A tryptophan on a strand marks this site on a luciferase domain-containing protein from Bacillales. Around it lie histidines, loop tyrosines and a few charged side chains.

Target sequence: MTGSGGTALTEELLTWDGVTKHPHRYGGIEFQLNGKEIGHLHGNRLFDLLSPKSERDRWIEEGKARPHHMYPDSNWVSVYLNSEQDVTHAVEIARYKFERMQE

Starting binder: SSFSGASLKELEAILNQLQKLFKKNPNDPEAVKKIVEKLEEVREAVQSKLENDDDDELEPLEMLMTDAIEFYQYIRKKTQ

Co-folded model of the target and the binder:
């Protein structure tokens, strides 16, 4: 799945009710619900998402995400989209946040 | 020249000013060095606010942190 990870993620997230895509600053795609960011892509291979600390720590412990690619001590996580399993992890993480954002 | 005590809105304004300065001076190494130094001060101030557990500002502070991080990455990309 080389070079198609971000496309697959985008196709899935846009099926979610109310989710829209927007240009992300300095390039990439940002996904929003009701004007609030779910997460964003840098190119087609890197997905970043802001979570509460407990969720961030969980995803990292489960091996589904890594600390943020530049500032690992933040509440952001990064998912490198190199395989179909990576996309599945990114979708799961995004879905968890999306459902919390609707509460 | 610390931004200690600056509000969230003041830190956002400073970041916007740094972005404008970089756009005008992307090839001036001394200007870029000063922009990066000020950017680090913004990140430190945001981190300090996050550590003070201000729940009302948590999300916008984390977003501002990411704005600063992505700007730094953009600076590095444009000045290599």
């Amino acid at each position: 799945m080389t070079g198609s990870g971000g496309t697959a993620l985008t196709e899935e997230l846009l099926t979610w009710d109310g989710v829209t895509k927007h240009p992300h600053r300095y390039g990439g795609i940002e996904f929003q619900l009701n004007g609030k960011e779910i997460g964003h892509l840098h190119g087609n291979r890197l997905f970043d998402l802001l979570s509460p600390k407990s969720e961030r720590d969980r995803w990292i412990e489960e091996g589904k995400a890594r600390p943020h690619h530049m500032y690992p001590d933040s509440n952001w996580v990064s998912v490198y989209l190199n395989s179909e399993q990576d996309v599945t992890h990114a979708v799961e993480i995004a879905r968890y946040k999306f459902e919390r954002m609707q509460e | 020249s610390s931004f200690s005590g600056a509000s969230l809105k003041e830190l956002e304004a400073i970041l916007n000013q740094l972005q404008k300065l970089f756009k005008k001076n992307p090839n001036d190494p001394e200007a870029v060095k000063k922009i990066v130094e000020k950017l680090e001060e913004v990140r430190e101030a945001v981190q300090s606010k996050l550590e003070n557990d201000d729940d009302d500002e948590l999300e916008p502070l984390e977003m501002l942190m990411t704005d600063a991080i992505e700007f730094y990455q953009y600076i590095r990309k444009k000045t290599q």

All structures and outcomes here are computed from predicted models of the interface, and none is measured. The binder meets the site mainly through its third helix. Each step alters the current lead, the best design so far, and is compared with it. Substitutions always refer to the binder.

Binder Arg43 has no steady target contact, while Met63 rests against the target's Glu37 and Trp76. Do R43L and M63F send predicted binding up, down or leave it flat? Down. The variant cannot be placed reliably on the target. A rigid ring may fit poorly where methionine can bend, but either substitution could be responsible.

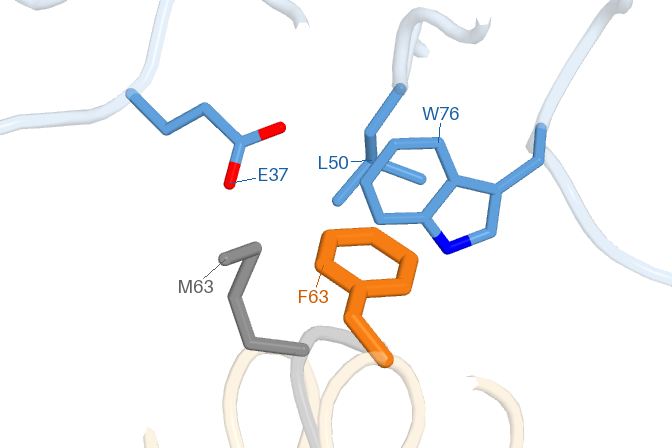
M63F overlaid on the starting pose near target Glu37, Leu50 and Trp76, with the old side chain gray, the new one orange and target residues blue. Here and below, any dashes link polar atoms that lie close in one sampled model; some don't hold up in repeat predictions, and the text doesn't count them.

Would F22M, at a first-helix position with no lasting target contact, bind better or worse than the current lead? Worse, by prediction, and its placement is uncertain. Contacts do not explain this, though the ring may support the binder's own fold.

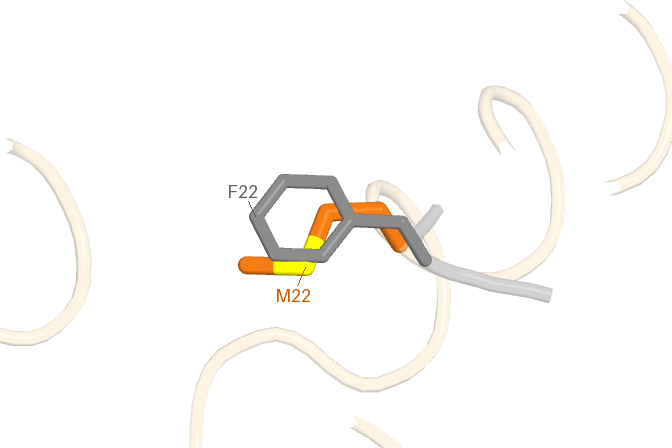
F22M, with no target residue close enough to draw.

Should you worry about pairing R43L with E59D, which shortens a binder glutamate that grazes target Leu50? Yes, binding is predicted to worsen, with no dependable model of the complex. Both variants containing R43L fare worse, but it is never tested alone.

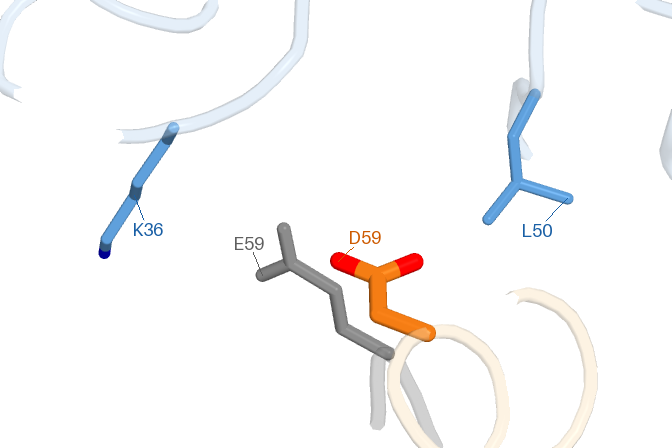
E59D beside target Lys36 and Leu50.

Binder Glu62 touches target Leu50 and Asn75 and forms a backbone hydrogen bond to Trp76. Binder Tyr74 leans on target Tyr26, Glu59 skims Leu50, and Tyr72 has no steady partner. Can you order E59Q, E62Q, Y72W and Y74W together without fear of losing binding? No, predicted binding drops. The complex is too uncertain to single out a cause.

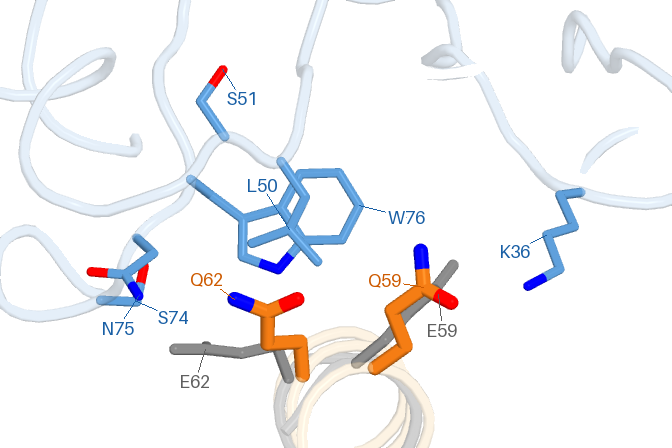
E62Q and E59Q overlaid on the starting pose, near target Leu50, Asn75 and Trp76.

Up, down or flat: what happens when E62Q, at that same contact with target Leu50, Asn75 and Trp76, comes with P29K, away from the interface? Predicted binding goes sharply up, and this becomes the current lead. Gln62 keeps the Leu50 contact and the Trp76 bond, reaches target Tyr71 and Ser74, and hydrogen-bonds to the Asn75 backbone. A neutral amide may suit this partly greasy spot better than a charge. Lys29 makes no steady contact, but replacing proline could help the second helix, so credit cannot be assigned.

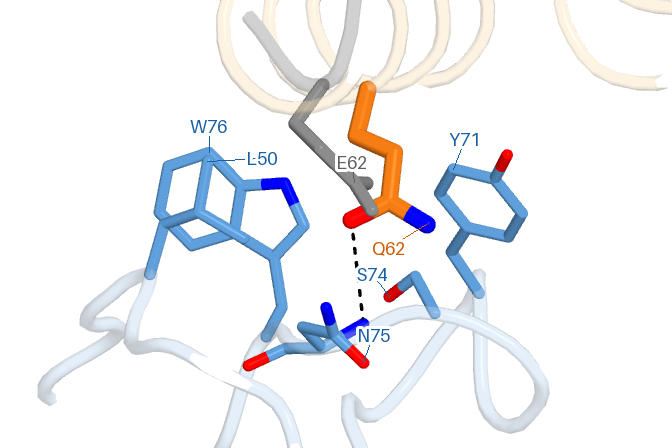
E62Q among target Leu50, Tyr71, Ser74, Asn75 and Trp76.

Binder Glu59 now rests on target Leu50, and Met65 on target Tyr71. Would E59Q with M65S bind better or worse? Far worse, the prediction says, with no trustworthy placement. Serine is probably too small and polar to cover the tyrosine ring, although E59Q may contribute.

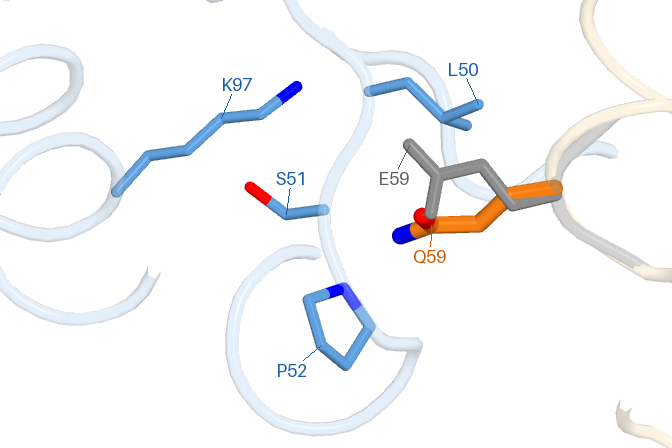
E59Q overlaid on the lead's pose, near target Leu50, Ser51, Pro52 and Lys97.

Is L58P cause for concern, given that binder Leu58 only brushes target Asn75? Yes, binding is predicted to weaken. Pro58 has no steady contact. Proline also lacks the backbone hydrogen that helices use for bonding, so it may disturb the main binding helix.

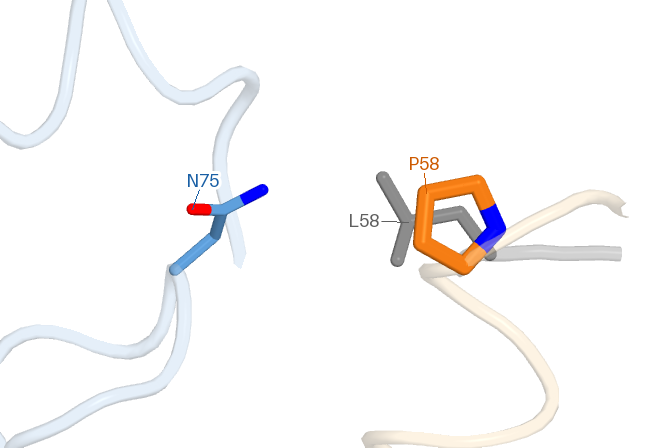
L58P near target Asn75.

Binder Gln19 hydrogen-bonds to target Arg25 and Tyr26. Can you order Q19D without losing binding? Yes, predicted binding improves, and the substitution is kept. Asp19 forms a salt bridge with Arg25 and still bonds to Tyr26. The charge pairing probably explains the gain, which comes even though binder Glu70 loses its hydrogen bonds to target His40 and His42 and no longer rests against His42.

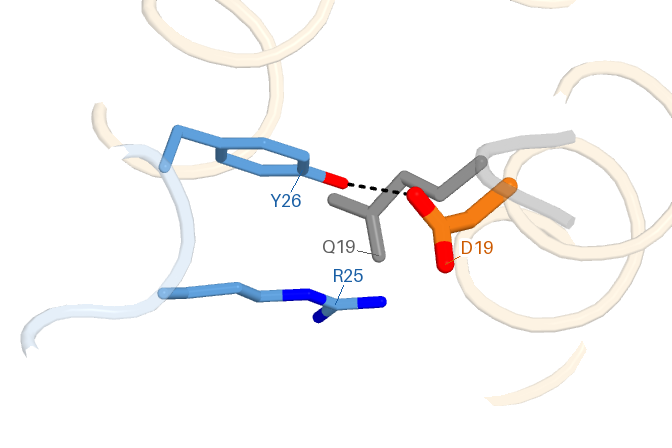
Q19D beside target Arg25 and Tyr26.

Binder Asp54 sits in a loop without a steady target partner. Does D54E move predicted binding up, down or nowhere? Steeply down, and the model no longer places the binder with confidence. Contacts offer no explanation. Perhaps the shorter aspartate helps shape the loop leading into the third helix.

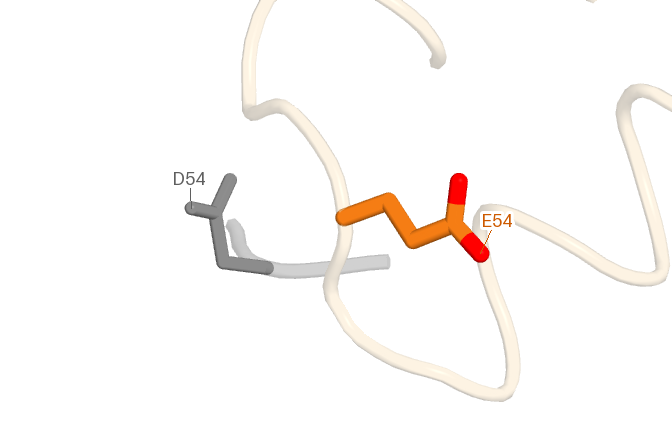
D54E overlaid on the lead's pose, with no target residue in range.

Binder Leu50 grazes target Tyr71, Met63 touches target Glu37 and Leu50, Thr66 contacts and hydrogen-bonds to Trp76, and Tyr74 lies against Tyr26. Would L50I, M63K, T66L and Y74F together bind better or worse? Better, by prediction, and all are carried forward.

Lys63 forms a salt bridge with target Glu37 and lies along Trp76. Leu66 gives up the hydrogen bond but nestles among target His68, Tyr71 and Trp76. Ile50 and Phe74 keep their predecessors' contacts, and binder Glu70 regains its bond to His42. Charge pairing and a nonpolar side chain among rings are plausible reasons, though neither is isolated.

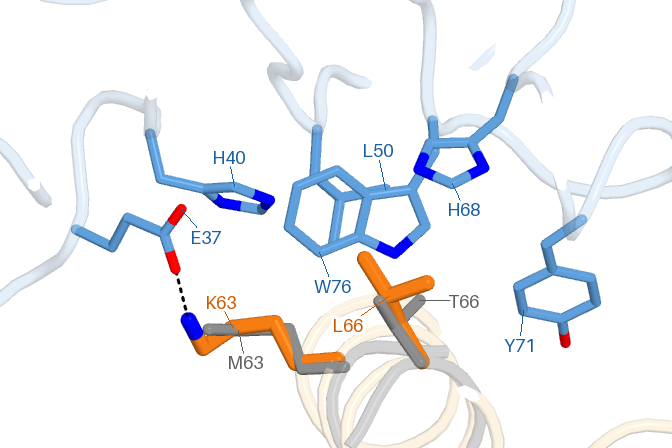
T66L and M63K with target Glu37, His40, Leu50, His68, Tyr71 and Trp76.

Should L58N with F71W worry you, when binder Leu58 skims target Asn75 and Phe71 sits against Tyr26? Yes, predicted binding falls greatly. Asn58 has no steady contact, and Trp71 still meets Tyr26. Binder Asp19 loses its bonds to Arg25 and Tyr26, Gln62 leaves target Tyr71, and Glu59 nears the like-charged target Glu37. Binder Glu57 gains a contact with target Pro52 and Lys63 a salt bridge with Glu30, apparently without compensating. The larger ring may be shifting the binder.

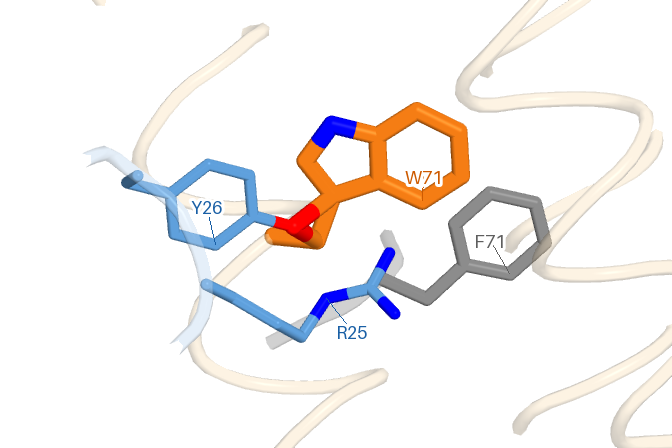
F71W beside target Arg25 and Tyr26.

Binder Asn16 bonds to target Arg25, Asp19 holds Arg25 and Tyr26, Leu58 brushes Asn75, and Gln62 spans Leu50, Tyr71 and Ser74 through Trp76. Is it safe to order N16S, D19E, L58M and Q62E together? No, predicted binding drops. Ser16 and Glu19 preserve the bonds, Glu19 also leans on Tyr26, and binder Asp67 pairs with Arg25. However, Met58 has no steady contact, and Glu62 loses Tyr71 and Ser74 while keeping its backbone bonds. This fits a preference for glutamine at 62 without proving it.

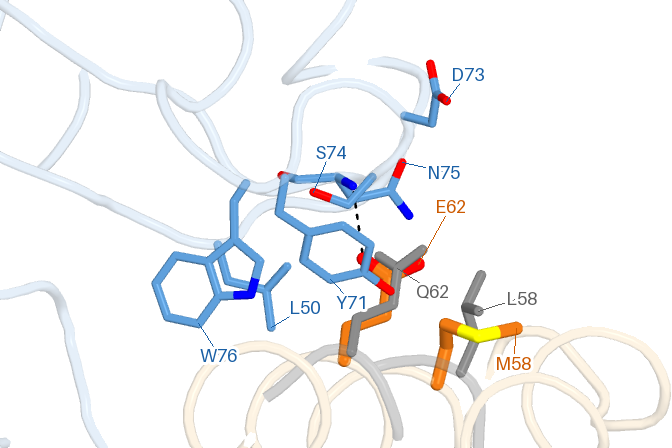
Q62E and L58M near target Leu50, Tyr71, Asn75 and Trp76.

Neither binder Val36 nor Tyr72 steadily touches the target. Is predicted binding up, down or flat with V36L and Y72K? Flat, so the current lead stands. The new side chains also stay off the target, which probably explains the tolerance.

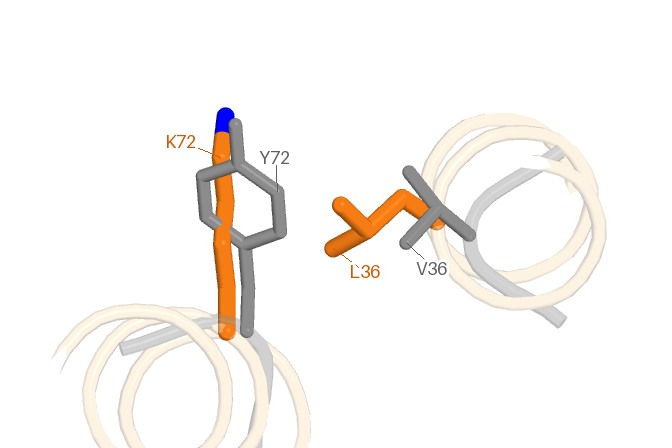
V36L and Y72K, with no target residue close enough to draw.

Would Q17K, at another binder position without a target partner, bind better or worse? Neither, as the prediction is about the same and the lead is unchanged. Lys17 finds no partner either, so its charge seems to matter little.

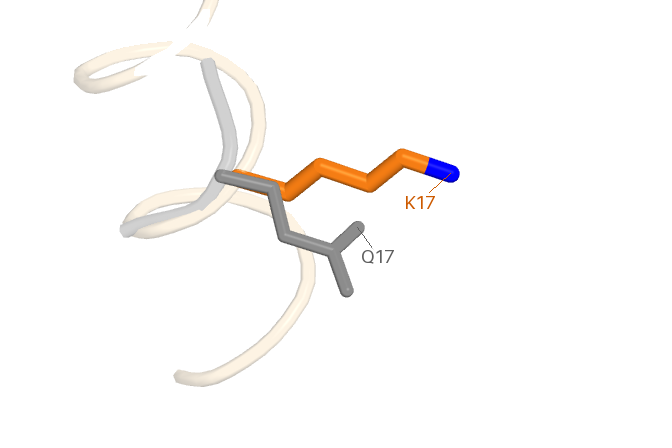
Q17K, with no target residue in range.

Binder Leu21 is off the interface, and Asp67 now only grazes target Arg25 and Tyr26. Might L21E with D67A wreck binding? No, predicted binding is about the same, and neither is kept. Glu21 makes no steady contact, Ala67 skims Tyr26, and binder Glu70 slips off that ring. Asp67 appears dispensable here, perhaps because Asp19 already pairs with Arg25.

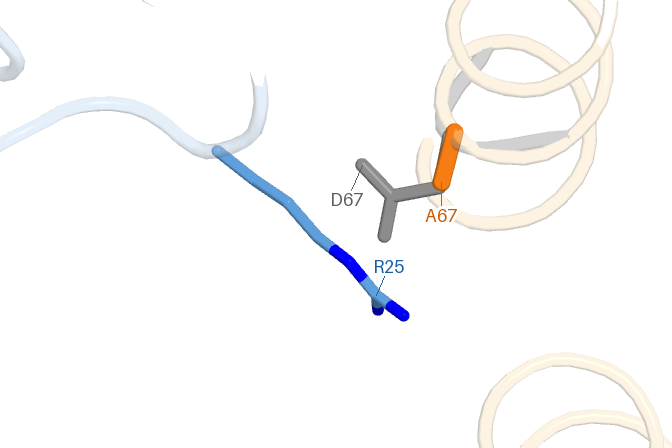
D67A near target Arg25.

Binder Asp19 and Phe74 both meet target Tyr26, with Asp19 also bridging to Arg25. Leu66 sits among His68, Tyr71 and Trp76, and Ile69 touches Met70 and Tyr71. Can you safely order D19E, L66W, I69M and F74H together? No, predicted binding plunges, leaving no reliable model of the complex. Tryptophan may overfill the space leucine occupies, but any of these substitutions could contribute.

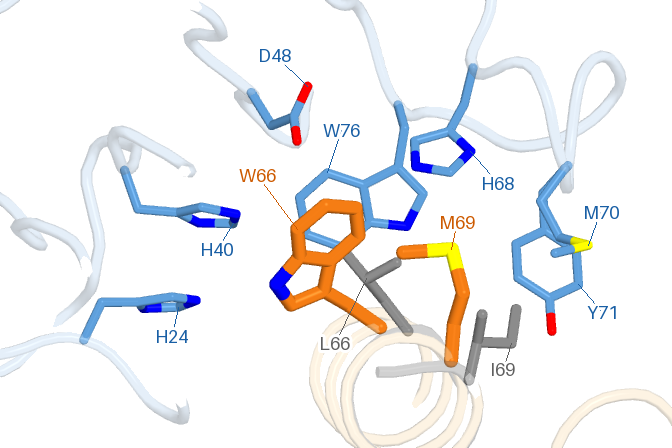
L66W and I69M near target His68, Met70, Tyr71 and Trp76.

Binder Asn16 hydrogen-bonds to target Arg25, and Met65 covers target Tyr71. Up, down or flat for N16Q with M65V? Far down in the prediction, with the placement again uncertain. Like serine, valine may lack the reach of methionine, and its branched shape suits helices poorly. Neither replacement at 65 is tested alone.

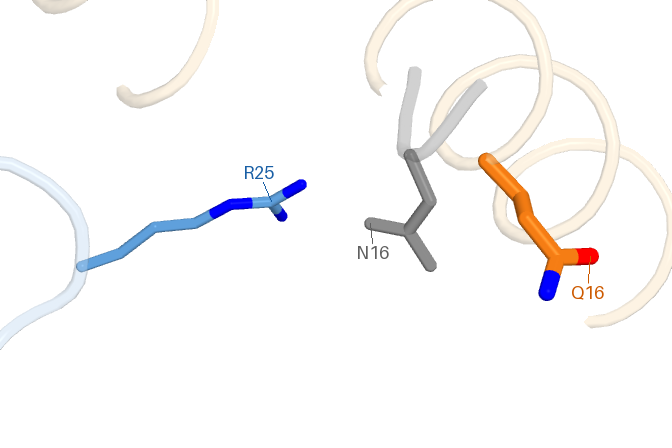
N16Q overlaid on the lead's pose beside target Arg25.

Would S48A, at a second-helix position with no lasting target contact, bind better or worse? Neither, since predicted binding holds about level, and it is not adopted. Ala48 likewise stays clear of the target, so little seems to change.

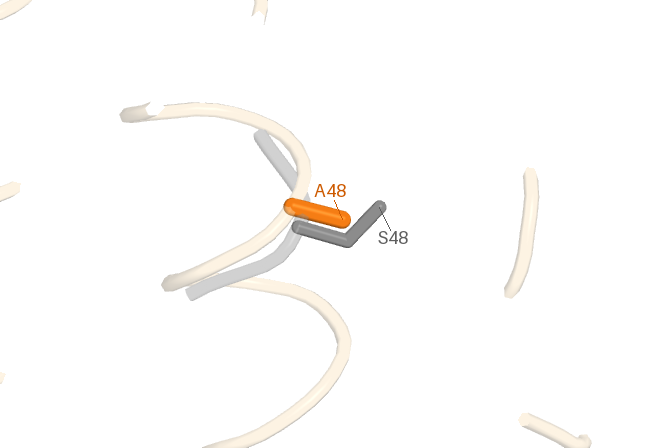
S48A, with no target residue close enough to draw.

The best design overall carries Q19D, P29K, L50I, E62Q, M63K, T66L and Y74F. It is predicted to bind far better than the start, and its interface is modelled with confidence.

Final binder: SSFSGASLKELEAILNQLDKLFKKNPNDKEAVKKIVEKLEEVREAVQSKIENDDDDELEPLQKLMLDAIEFYQFIRKKTQ

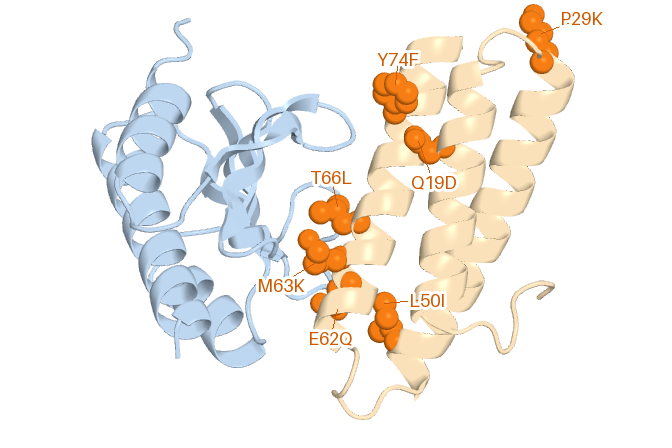
The final complex, with the target pale blue, the binder pale orange and the side chains that differ from the start as orange spheres.

The predictions favor a helix that lays nonpolar side chains across the target's rings. Binder Met65, Leu66 and Ile69 cover target Tyr71, with Leu66 also reaching His68 and Trp76, and Ile69 joining Gln73 against Met70. Binder Phe71 and Phe74 meet target Tyr26. Many of these preferences rest on contacts or grouped substitutions, so they remain tentative.

Around that core, the models favor matched polar partners. The clearest is aspartate at binder position 19 facing target Arg25, supported by Asn16. Lysine at 63 pairs with target Glu37, and glutamine at 62 bonds to the backbone by Asn75 and Trp76, while Glu59 rests on target Leu50. Binder Glu70 bonds to target His24 and His42, despite lying near the like-charged Asp48.

The predictions argue against proline at 58 and, less certainly, against short side chains at 65 or tryptophan at 66, 71 or 74. They also favor keeping binder Phe22 and Asp54: neither steadily touches the target, yet even a mild substitution at either lowers predicted binding.